Side-chain swaps in a nanobody against an Actinomycetes protein

The target is an unannotated protein from an Actinomycetes bacterium, possibly a single domain of it. The site consists of two loop segments and the adjoining parts of helices and a strand.

Target sequence: MIDMDAPQVAMQRGKELSEKLRAVNGVVEVRGKGLLLAAELKPELDAKKIASQLLDQGLIVNGVTSHALRLAPPLTVSSAEIDEAISIIKQVVQ

Starting binder, a nanobody of 126 residues: DVQLVESGGGLVQAGGSLRVSCAASGRTSSILAMGWFRQAPGKEREFVAAIIWGGGITYYADSVKGRFTISRDSAKNTVYLQMNSLKPEDTAVYYCAAITPKTGIDVRFESSYDYWGQGTQVTVSS

The two are predicted to dock like this:
């Protein structure tokens, strides 16, 4: 069950994730609110292929369009988990 | 809710083989992935192997690659860990765990798993 502070923590972690995603070379925009985010990729990148490559590395994301990845980590996600996810995304996308 | 029950643990000599299994029951249609972790006396619980339910993609800790094989029987909602070429350092309680749908998570992290079994003891003697 989500406690009274969960919306504020989700906003904080979502802002952290969004900022780090925008810094990835190959991500052109990040949309969403809280921890419900979509990363728009450069036109030459295939989001469904990239989602498959991320899965090969153990990171589960959805390629919801040919050019966007959807991330919705749990409200309890840590900064360390965000950093690991970003590291894997950089490895595959850049 | 999902319930996980491990079985198949026991005592085996070094170099031997053992298969442990984990049967899932309850709301099993929500399982995204299943995995095995182990905890040796005095050590932290560590990742061993995982399998994605829908596609069957597998992941292994470096210490077990080539010796352990994770597999599934989706009709029985059961995951298996075949352990070959066992070593005394493989001695541990082996825990089955399951991930329910979410994204932005790594299957190798203990925190990604929502449901856990009670564990089964595997002891490898020299």

Residues are numbered sequentially along each chain, not by an antibody scheme. The target's loops span G58 to N62 and A72 to P74, with R70 and L71 in a strand. L55 to Q57 are helical, as are E81, E84, A85 and I88. The binder meets this surface with its three recognition loops, CDR1, CDR2 and CDR3.

All structures and binding effects here are model predictions, and experiments might show otherwise. Each mutant is made from, and compared with, the best design so far, called the parent sequence.

1. What Y59I does, basically, is boost predicted binding. In CDR2, the tyrosine hydrogen-bonds to the backbone of target L55 and rests against G58. Isoleucine gives up that bond and lies against target Q57 and G58, while binder I57 reaches target D56 and binder T103 rearranges its contacts. A compact hydrophobic group may fit this helix end better. The swap is kept.

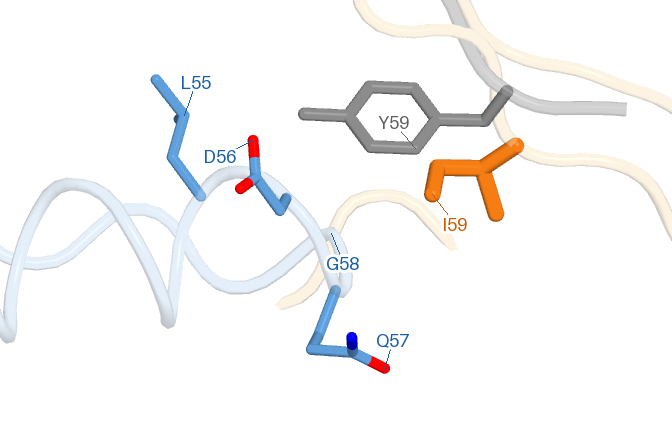
Y59I beside target L55 to G58, with the old side chain in gray, the new one in orange and target residues in blue. These views use one predicted model apiece and draw its polar contacts as dashes; the description keeps to bonds found in a majority of the models.

2. The binder with G104I is predicted to underperform the parent sequence by a wide margin. This CDR3 glycine forms a backbone-to-backbone hydrogen bond with target I60, whereas the mutant cannot be placed reliably on the target. Main chains this close probably leave little room for a side chain. Glycine stays.

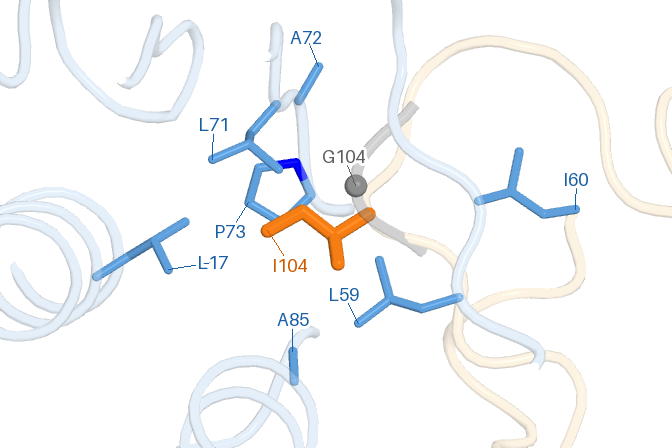
G104I with nearby target residues, including L59, I60, L71 and P73.

3. Relative to the parent sequence, L32F, G104L, D106L and R108S together seem to strongly disfavor complex formation in the model. Beforehand, CDR1 residue L32 grazes target I60. In CDR3, G104 bonds to target I60, D106 sits near target E84, and R108 bonds to the backbone of target Q57. The mutant has no dependable bound structure. Losing the glycine could be enough, but the effects cannot be separated, and the set is dropped.

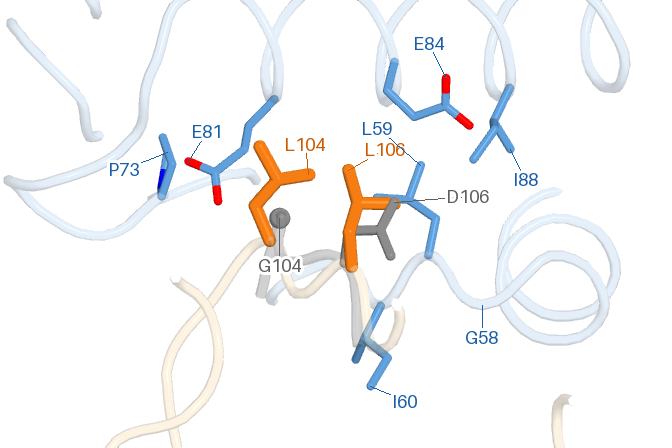
G104L and D106L among target residues including L59, I60, E81 and E84.

4. For the S111H mutant, the computed verdict is an impaired binder. The CDR3 serine hydrogen-bonds to target E81, while histidine only brushes target P74, T76 and E81. Elsewhere, binder I105 gains contact with target P74 and binder T103 loses target R70. The ring apparently cannot replace a small hydroxyl group as the carboxylate's partner, and the swap is discarded.

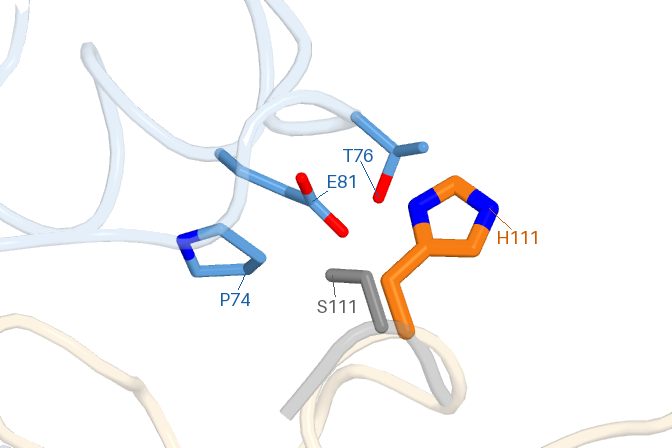
S111H beside target P74, T76 and E81.

5. What D106L does on its own is strengthen predicted binding. Aspartate holds a negative charge close to that of target E84, whereas leucine nestles against target L59, E84 and A85. The swap plausibly relieves repulsion and adds nonpolar contact, outweighing the lost bond from binder R108 to the backbone of target Q57. L106 joins the parent sequence, showing that a swap from a rejected set can still be useful.

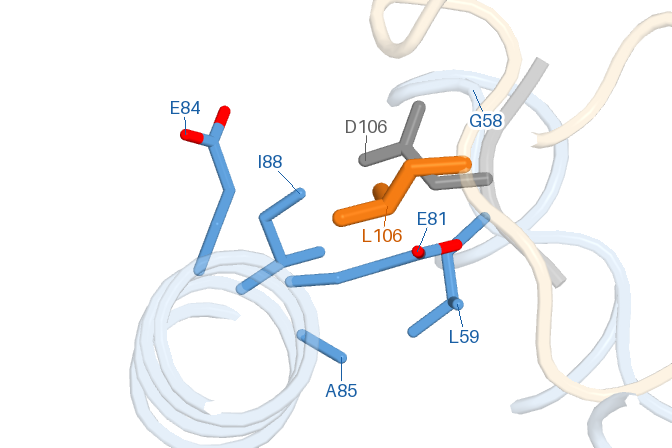
D106L with target residues including L59, E84, A85 and I88.

6. The binder with I57P, I105V, F109L and S112Y is expected to underperform the parent sequence. In CDR2, proline keeps target L55 but loses D56. In CDR3, valine keeps its hold on target I60 but loses P74, and leucine keeps target E81 but loses E84. Binder Y112 reaches target P73 and P74, where serine had no stable partner, and binder I52 and K102 also gain contacts. The trimmed side chains may cost more than these additions return. None of the swaps is kept.

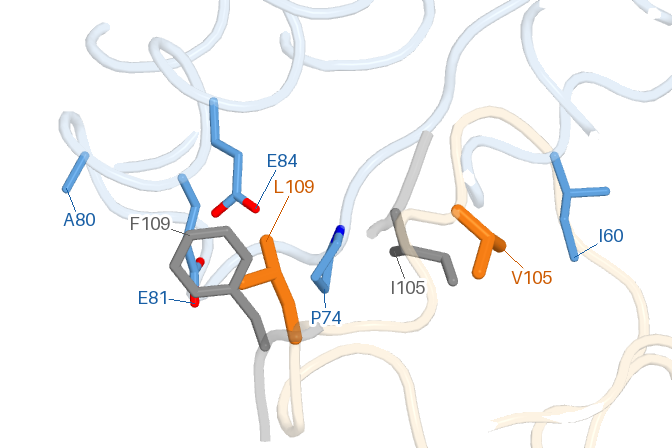
I105V and F109L with target I60, P74, A80, E81 and E84.

7. Relative to the parent sequence, S111T seems to favor the modelled complex. Threonine hydrogen-bonds to target E81 just as serine does, so the contacts do not explain the gain, though the added methyl group might help orient the hydroxyl. The parent sequence now carries Y59I, D106L and S111T.

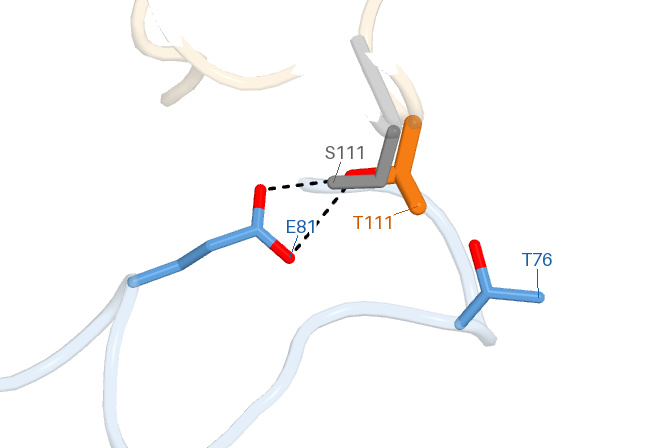
S111T next to target T76 and E81.

8. For I105Y, the predicted verdict is a severely impaired binder. Isoleucine pairs its backbone with target I60 and leans on both I60 and P74. With tyrosine, no trustworthy arrangement of the complex emerges. The larger ring may be hard to accommodate among its present CDR3 neighbors, though there are no new contacts to confirm this. The parent sequence is unchanged.

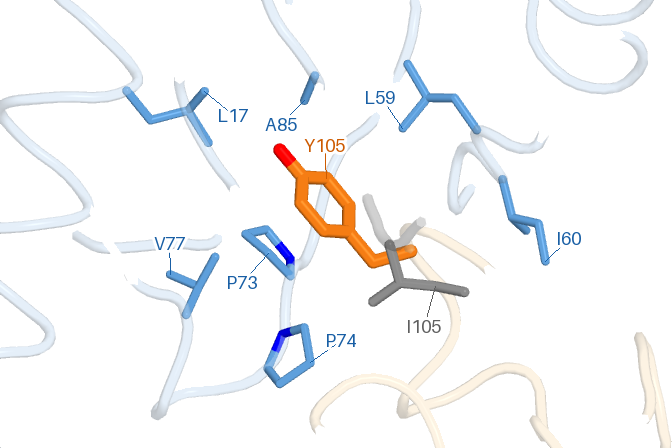
I105Y among target residues including I60, P73 and P74.

9. What V107Q does is sharply reduce predicted binding. This CDR3 valine makes a main-chain hydrogen bond with target G58 and covers G58 and I60, while the mutant finds no convincing placement. A flexible, polar amide is probably a poor substitute for a branched hydrocarbon on this nonpolar patch. The swap is rejected.

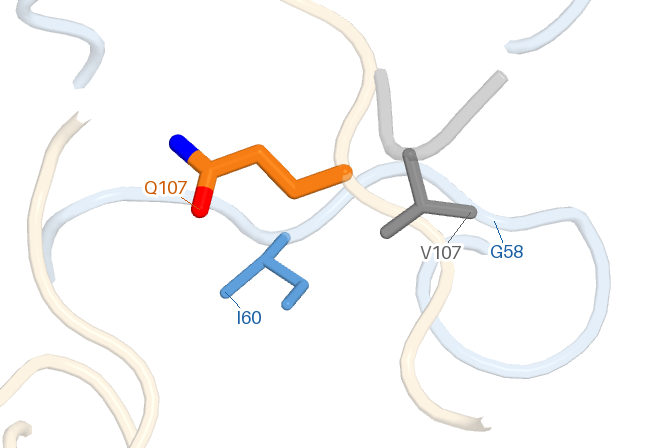
V107Q beside target G58 and I60.

10. The binder with T103F and G104A falls far short of the parent sequence in the prediction. In CDR3, threonine bonds to the backbones of target N62, R70 and A72 and fits against L71 and A72. Phenylalanine touches target A72 and P74 but makes none of those bonds. Alanine loses the glycine's bond to target I60, leaving only glancing contacts, and binder I105 no longer rests on that residue. Added bulk at either position may unseat the loop, and both swaps are dropped.

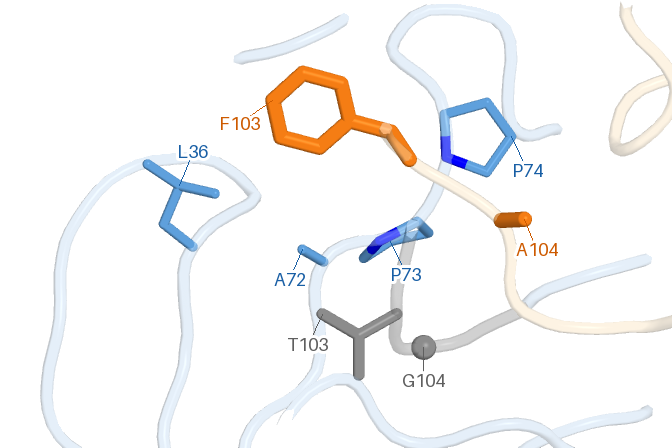
T103F and G104A near target L36, A72, P73 and P74, with the old binder laid onto the new pose.

11. Relative to the parent sequence, T111K is predicted to disfavor complex formation. The bond to target E81 gives way to one with the backbone of target T76. Although lysine complements glutamate in charge, its length may carry the amine past that partner. As with histidine, the result suggests that a short hydroxyl side chain fits better. Threonine stays.

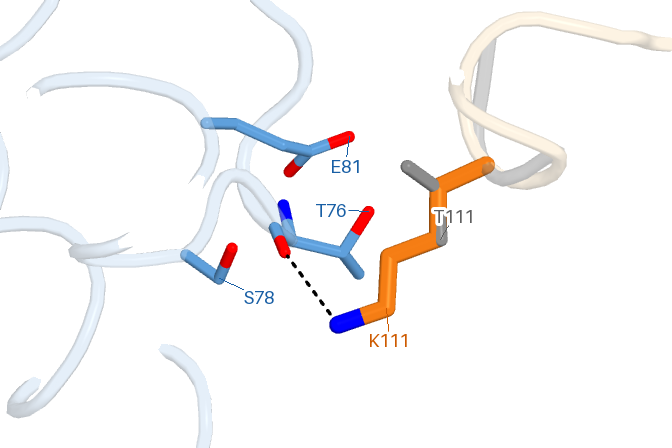
T111K with target T76, S78 and E81.

12. For I52L with I105N, the computed verdict is a greatly impaired binder. CDR2 residue I52 lies against target L55, and binder I105 contacts target I60 and P74. The mutant has no reliable binding geometry. Putting polar asparagine on a hydrophobic surface is a likely cause, but the reshaped side chain at position 52 may contribute. Neither is retained.

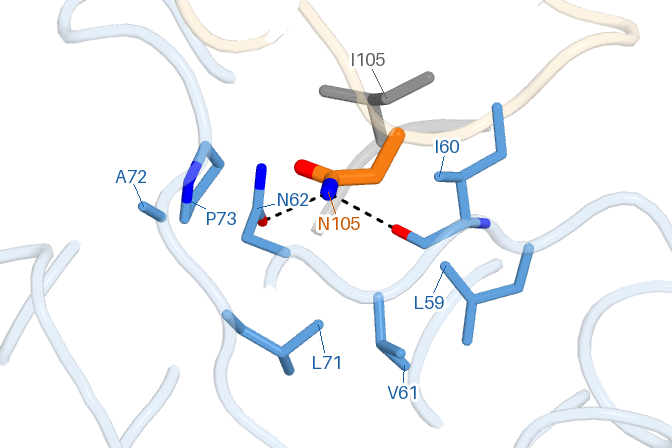
I105N among target residues including L59, I60, A72 and P73.

13. What I57N and Q-for-R at 108 (R108Q) do together is boost predicted binding. Binder I57 touches target L55 and D56, and asparagine keeps the first contact while hydrogen-bonding to D56. Binder R108, by now in a salt bridge with target E84, becomes a glutamine bonded to the backbone of target Q57. Binder T103 loses its main-chain pairing with target A72. Well-placed neutral bonds may be worth more here than the charge pair, but neither swap can be credited alone. Both are kept.

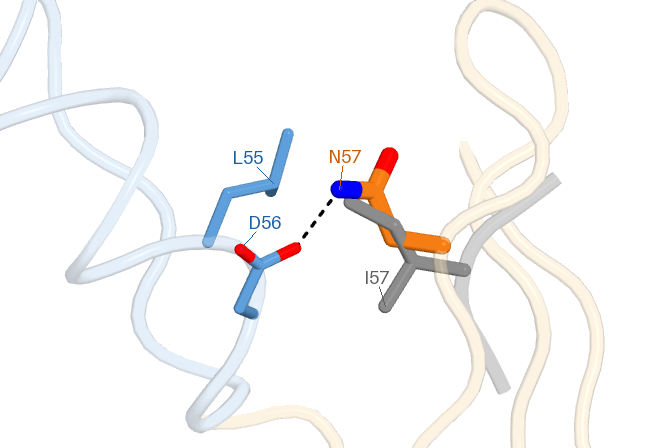
I57N beside target L55 and D56.

14. The binder with G55N underperforms the parent sequence in the model. This CDR2 glycine has no persistent target contact. Asparagine only skims target L55 and D56, and binder N57 loses its contact with target L55. Glycine may permit a turn that positions its neighbor, and it remains in place.

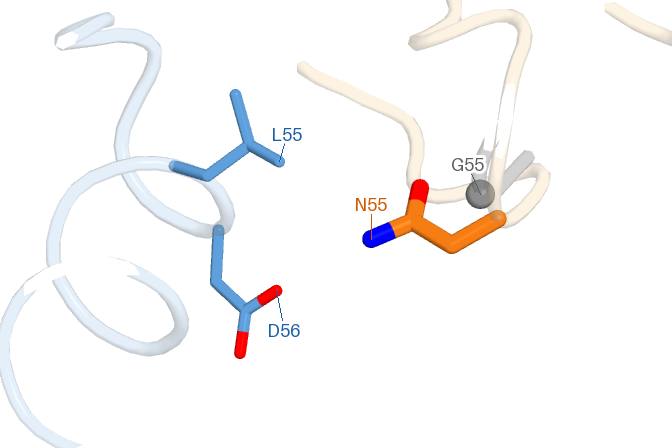
G55N near target L55 and D56.

15. Relative to the parent sequence, K102E seems to strongly disfavor the predicted complex. The CDR3 lysine lightly touches target I60, and glutamate touches target N62 and A72 just as lightly. Other contacts shift: binder L32, N57 and I59 lose target I60, L55 and G58, respectively, while the gains include a backbone bond from binder G104 to target A72. The local contacts do not explain so large an effect, though charge reversal might alter how the loop sits. Lysine stays.

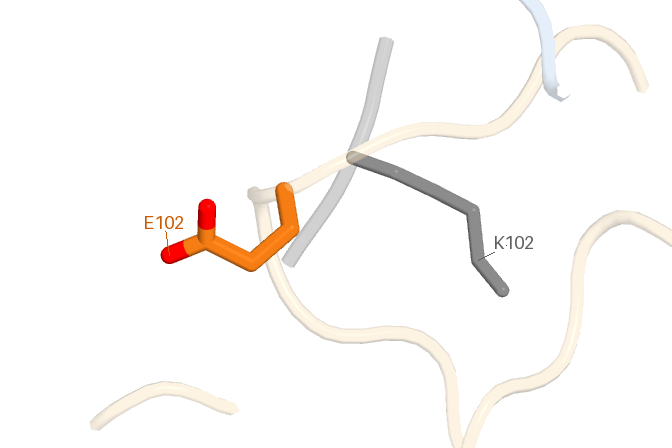
K102E, with no target residue close enough to be drawn.

16. For the reversion I59Y, the modelled verdict is an impaired binder. Isoleucine here contacts target G58. Tyrosine adds target Q57 and restores the bond to the L55 backbone, but binder N57 loses its contact with target L55. This agrees with the first mutant and suggests that an extra hydrogen bond need not repay the disturbance of a neighbor. Isoleucine is retained.

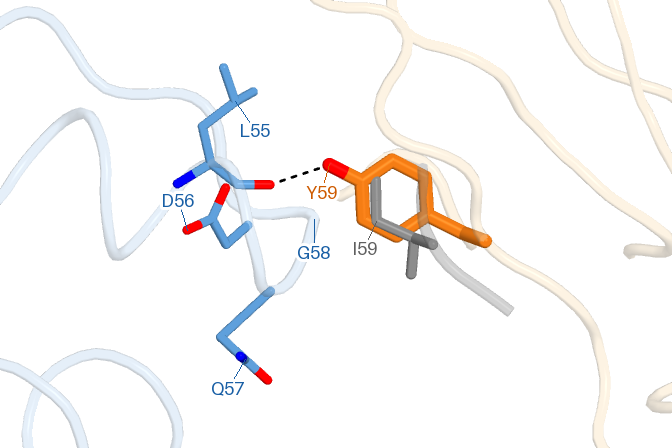
I59Y beside target L55, D56, Q57 and G58.

17. What G104D does, basically, is cut predicted binding drastically. The glycine pairs with the backbone of target I60, and the aspartate mutant yields no credible bound structure. Burying a charge may add a penalty, but hydrophobic replacements also fare badly, so lack of room is the simpler inference. The swap is discarded.

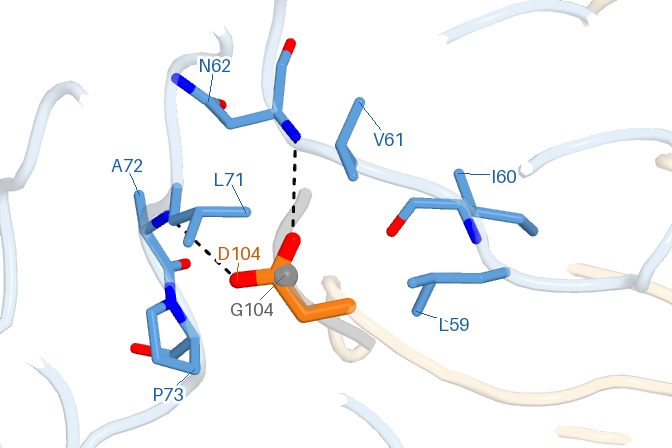
G104D among target residues including I60, V61, N62 and A72.

18. The binder with K102F, T103W, V107E and Q108T is predicted to trail the parent sequence badly. The original residues respectively graze target I60, engage V61 and A72, pair with G58, and bond to the Q57 backbone. The mutant cannot be positioned with any certainty. Bulk at binder position 103 and charge at 107 are plausible causes, though neither is isolated. The whole set is dropped.

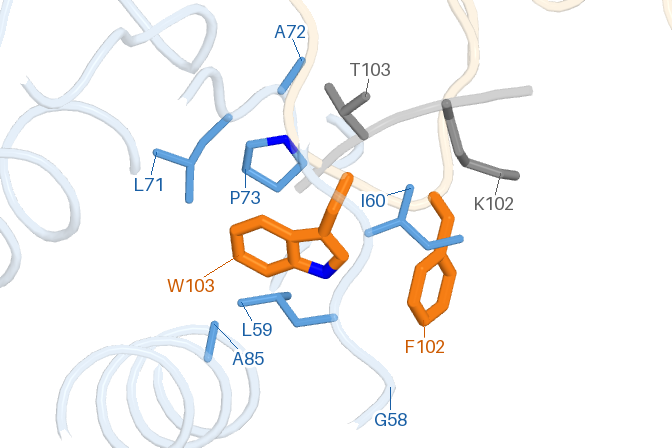
T103W and K102F with target residues including I60, L71, A72 and P73.

19. Relative to the parent sequence, I105Y, V107I, Q108W and F109N together seem to favor complex formation in the model. Y105 preserves the isoleucine's contacts and adds target P73. I107 keeps the backbone bond to target G58 but leaves I60. W108 trades the bond to target Q57 for contact with G58, E84 and I88 and a hydrogen bond to E84. N109 hydrogen-bonds to target E81, where phenylalanine lay across E81 and E84. Elsewhere, binder I99 and T103 gain contacts, while L32, N57 and I59 lose some. Since I105Y alone fares very poorly, its effect evidently depends on context, perhaps because its new neighbors reseat the loop. All four swaps are kept.

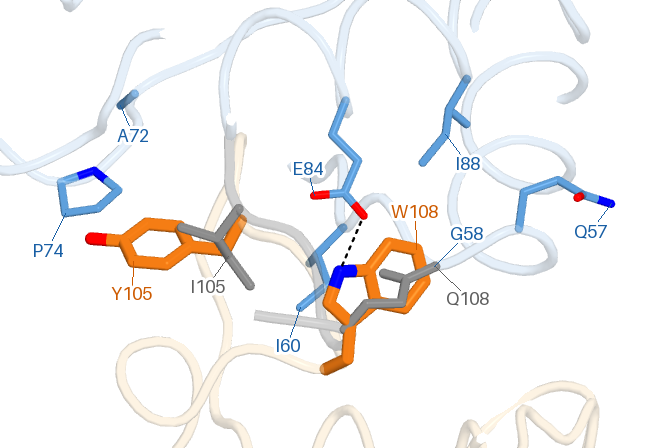
I105Y and Q108W with target residues including G58, I60, P74, E84 and I88.

This last mutant is the best design overall, with a confidently modelled interface and far better predicted binding than the start. It carries I57N, Y59I, I105Y, D106L, V107I, R108W, F109N and S111T.

Final sequence: DVQLVESGGGLVQAGGSLRVSCAASGRTSSILAMGWFRQAPGKEREFVAAIIWGGGNTIYADSVKGRFTISRDSAKNTVYLQMNSLKPEDTAVYYCAAITPKTGYLIWNETSYDYWGQGTQVTVSS

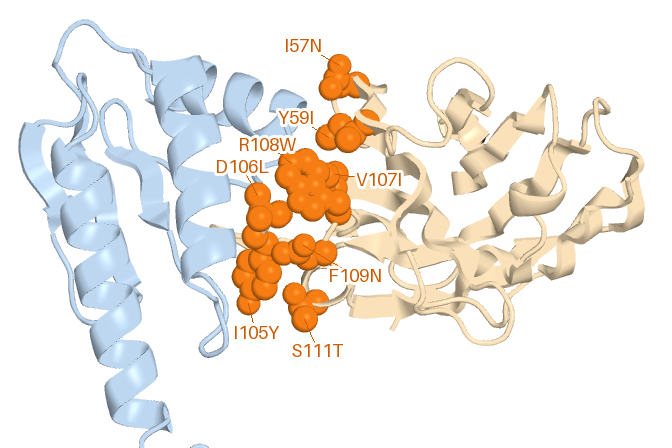
The whole final complex, with the target in pale blue, the binder in pale orange and side chains that differ from the start as orange spheres.

The predictions favor a binder whose CDR3 runs backbone to backbone with the target's loops, with positions 104 and 105 bonded to target I60, 107 to target G58, and 103 to target A72. They favor threonine at 103, glycine at 104 and branched hydrophobic residues at 106 and 107. Position 105 takes isoleucine, or tyrosine in the company of I107, W108 and N109. Toward target E81 and E84, they favor neutral hydrogen-bond donors: tryptophan at 108 and asparagine at 109, supported only as part of that set, and threonine at 111, although it is not among the final contacts. In CDR2, the preferred design has I52 against target L55, N57 bonded to target D56, glycine at 55 and isoleucine rather than tyrosine at 59.

The predictions disfavor every side chain tried at binder position 104, acidic residues at 102 and 106, polar residues at 107, and histidine or lysine at 111. Aromatic bulk at 103 and asparagine at 105 also look unfavorable, though both appear only alongside other swaps.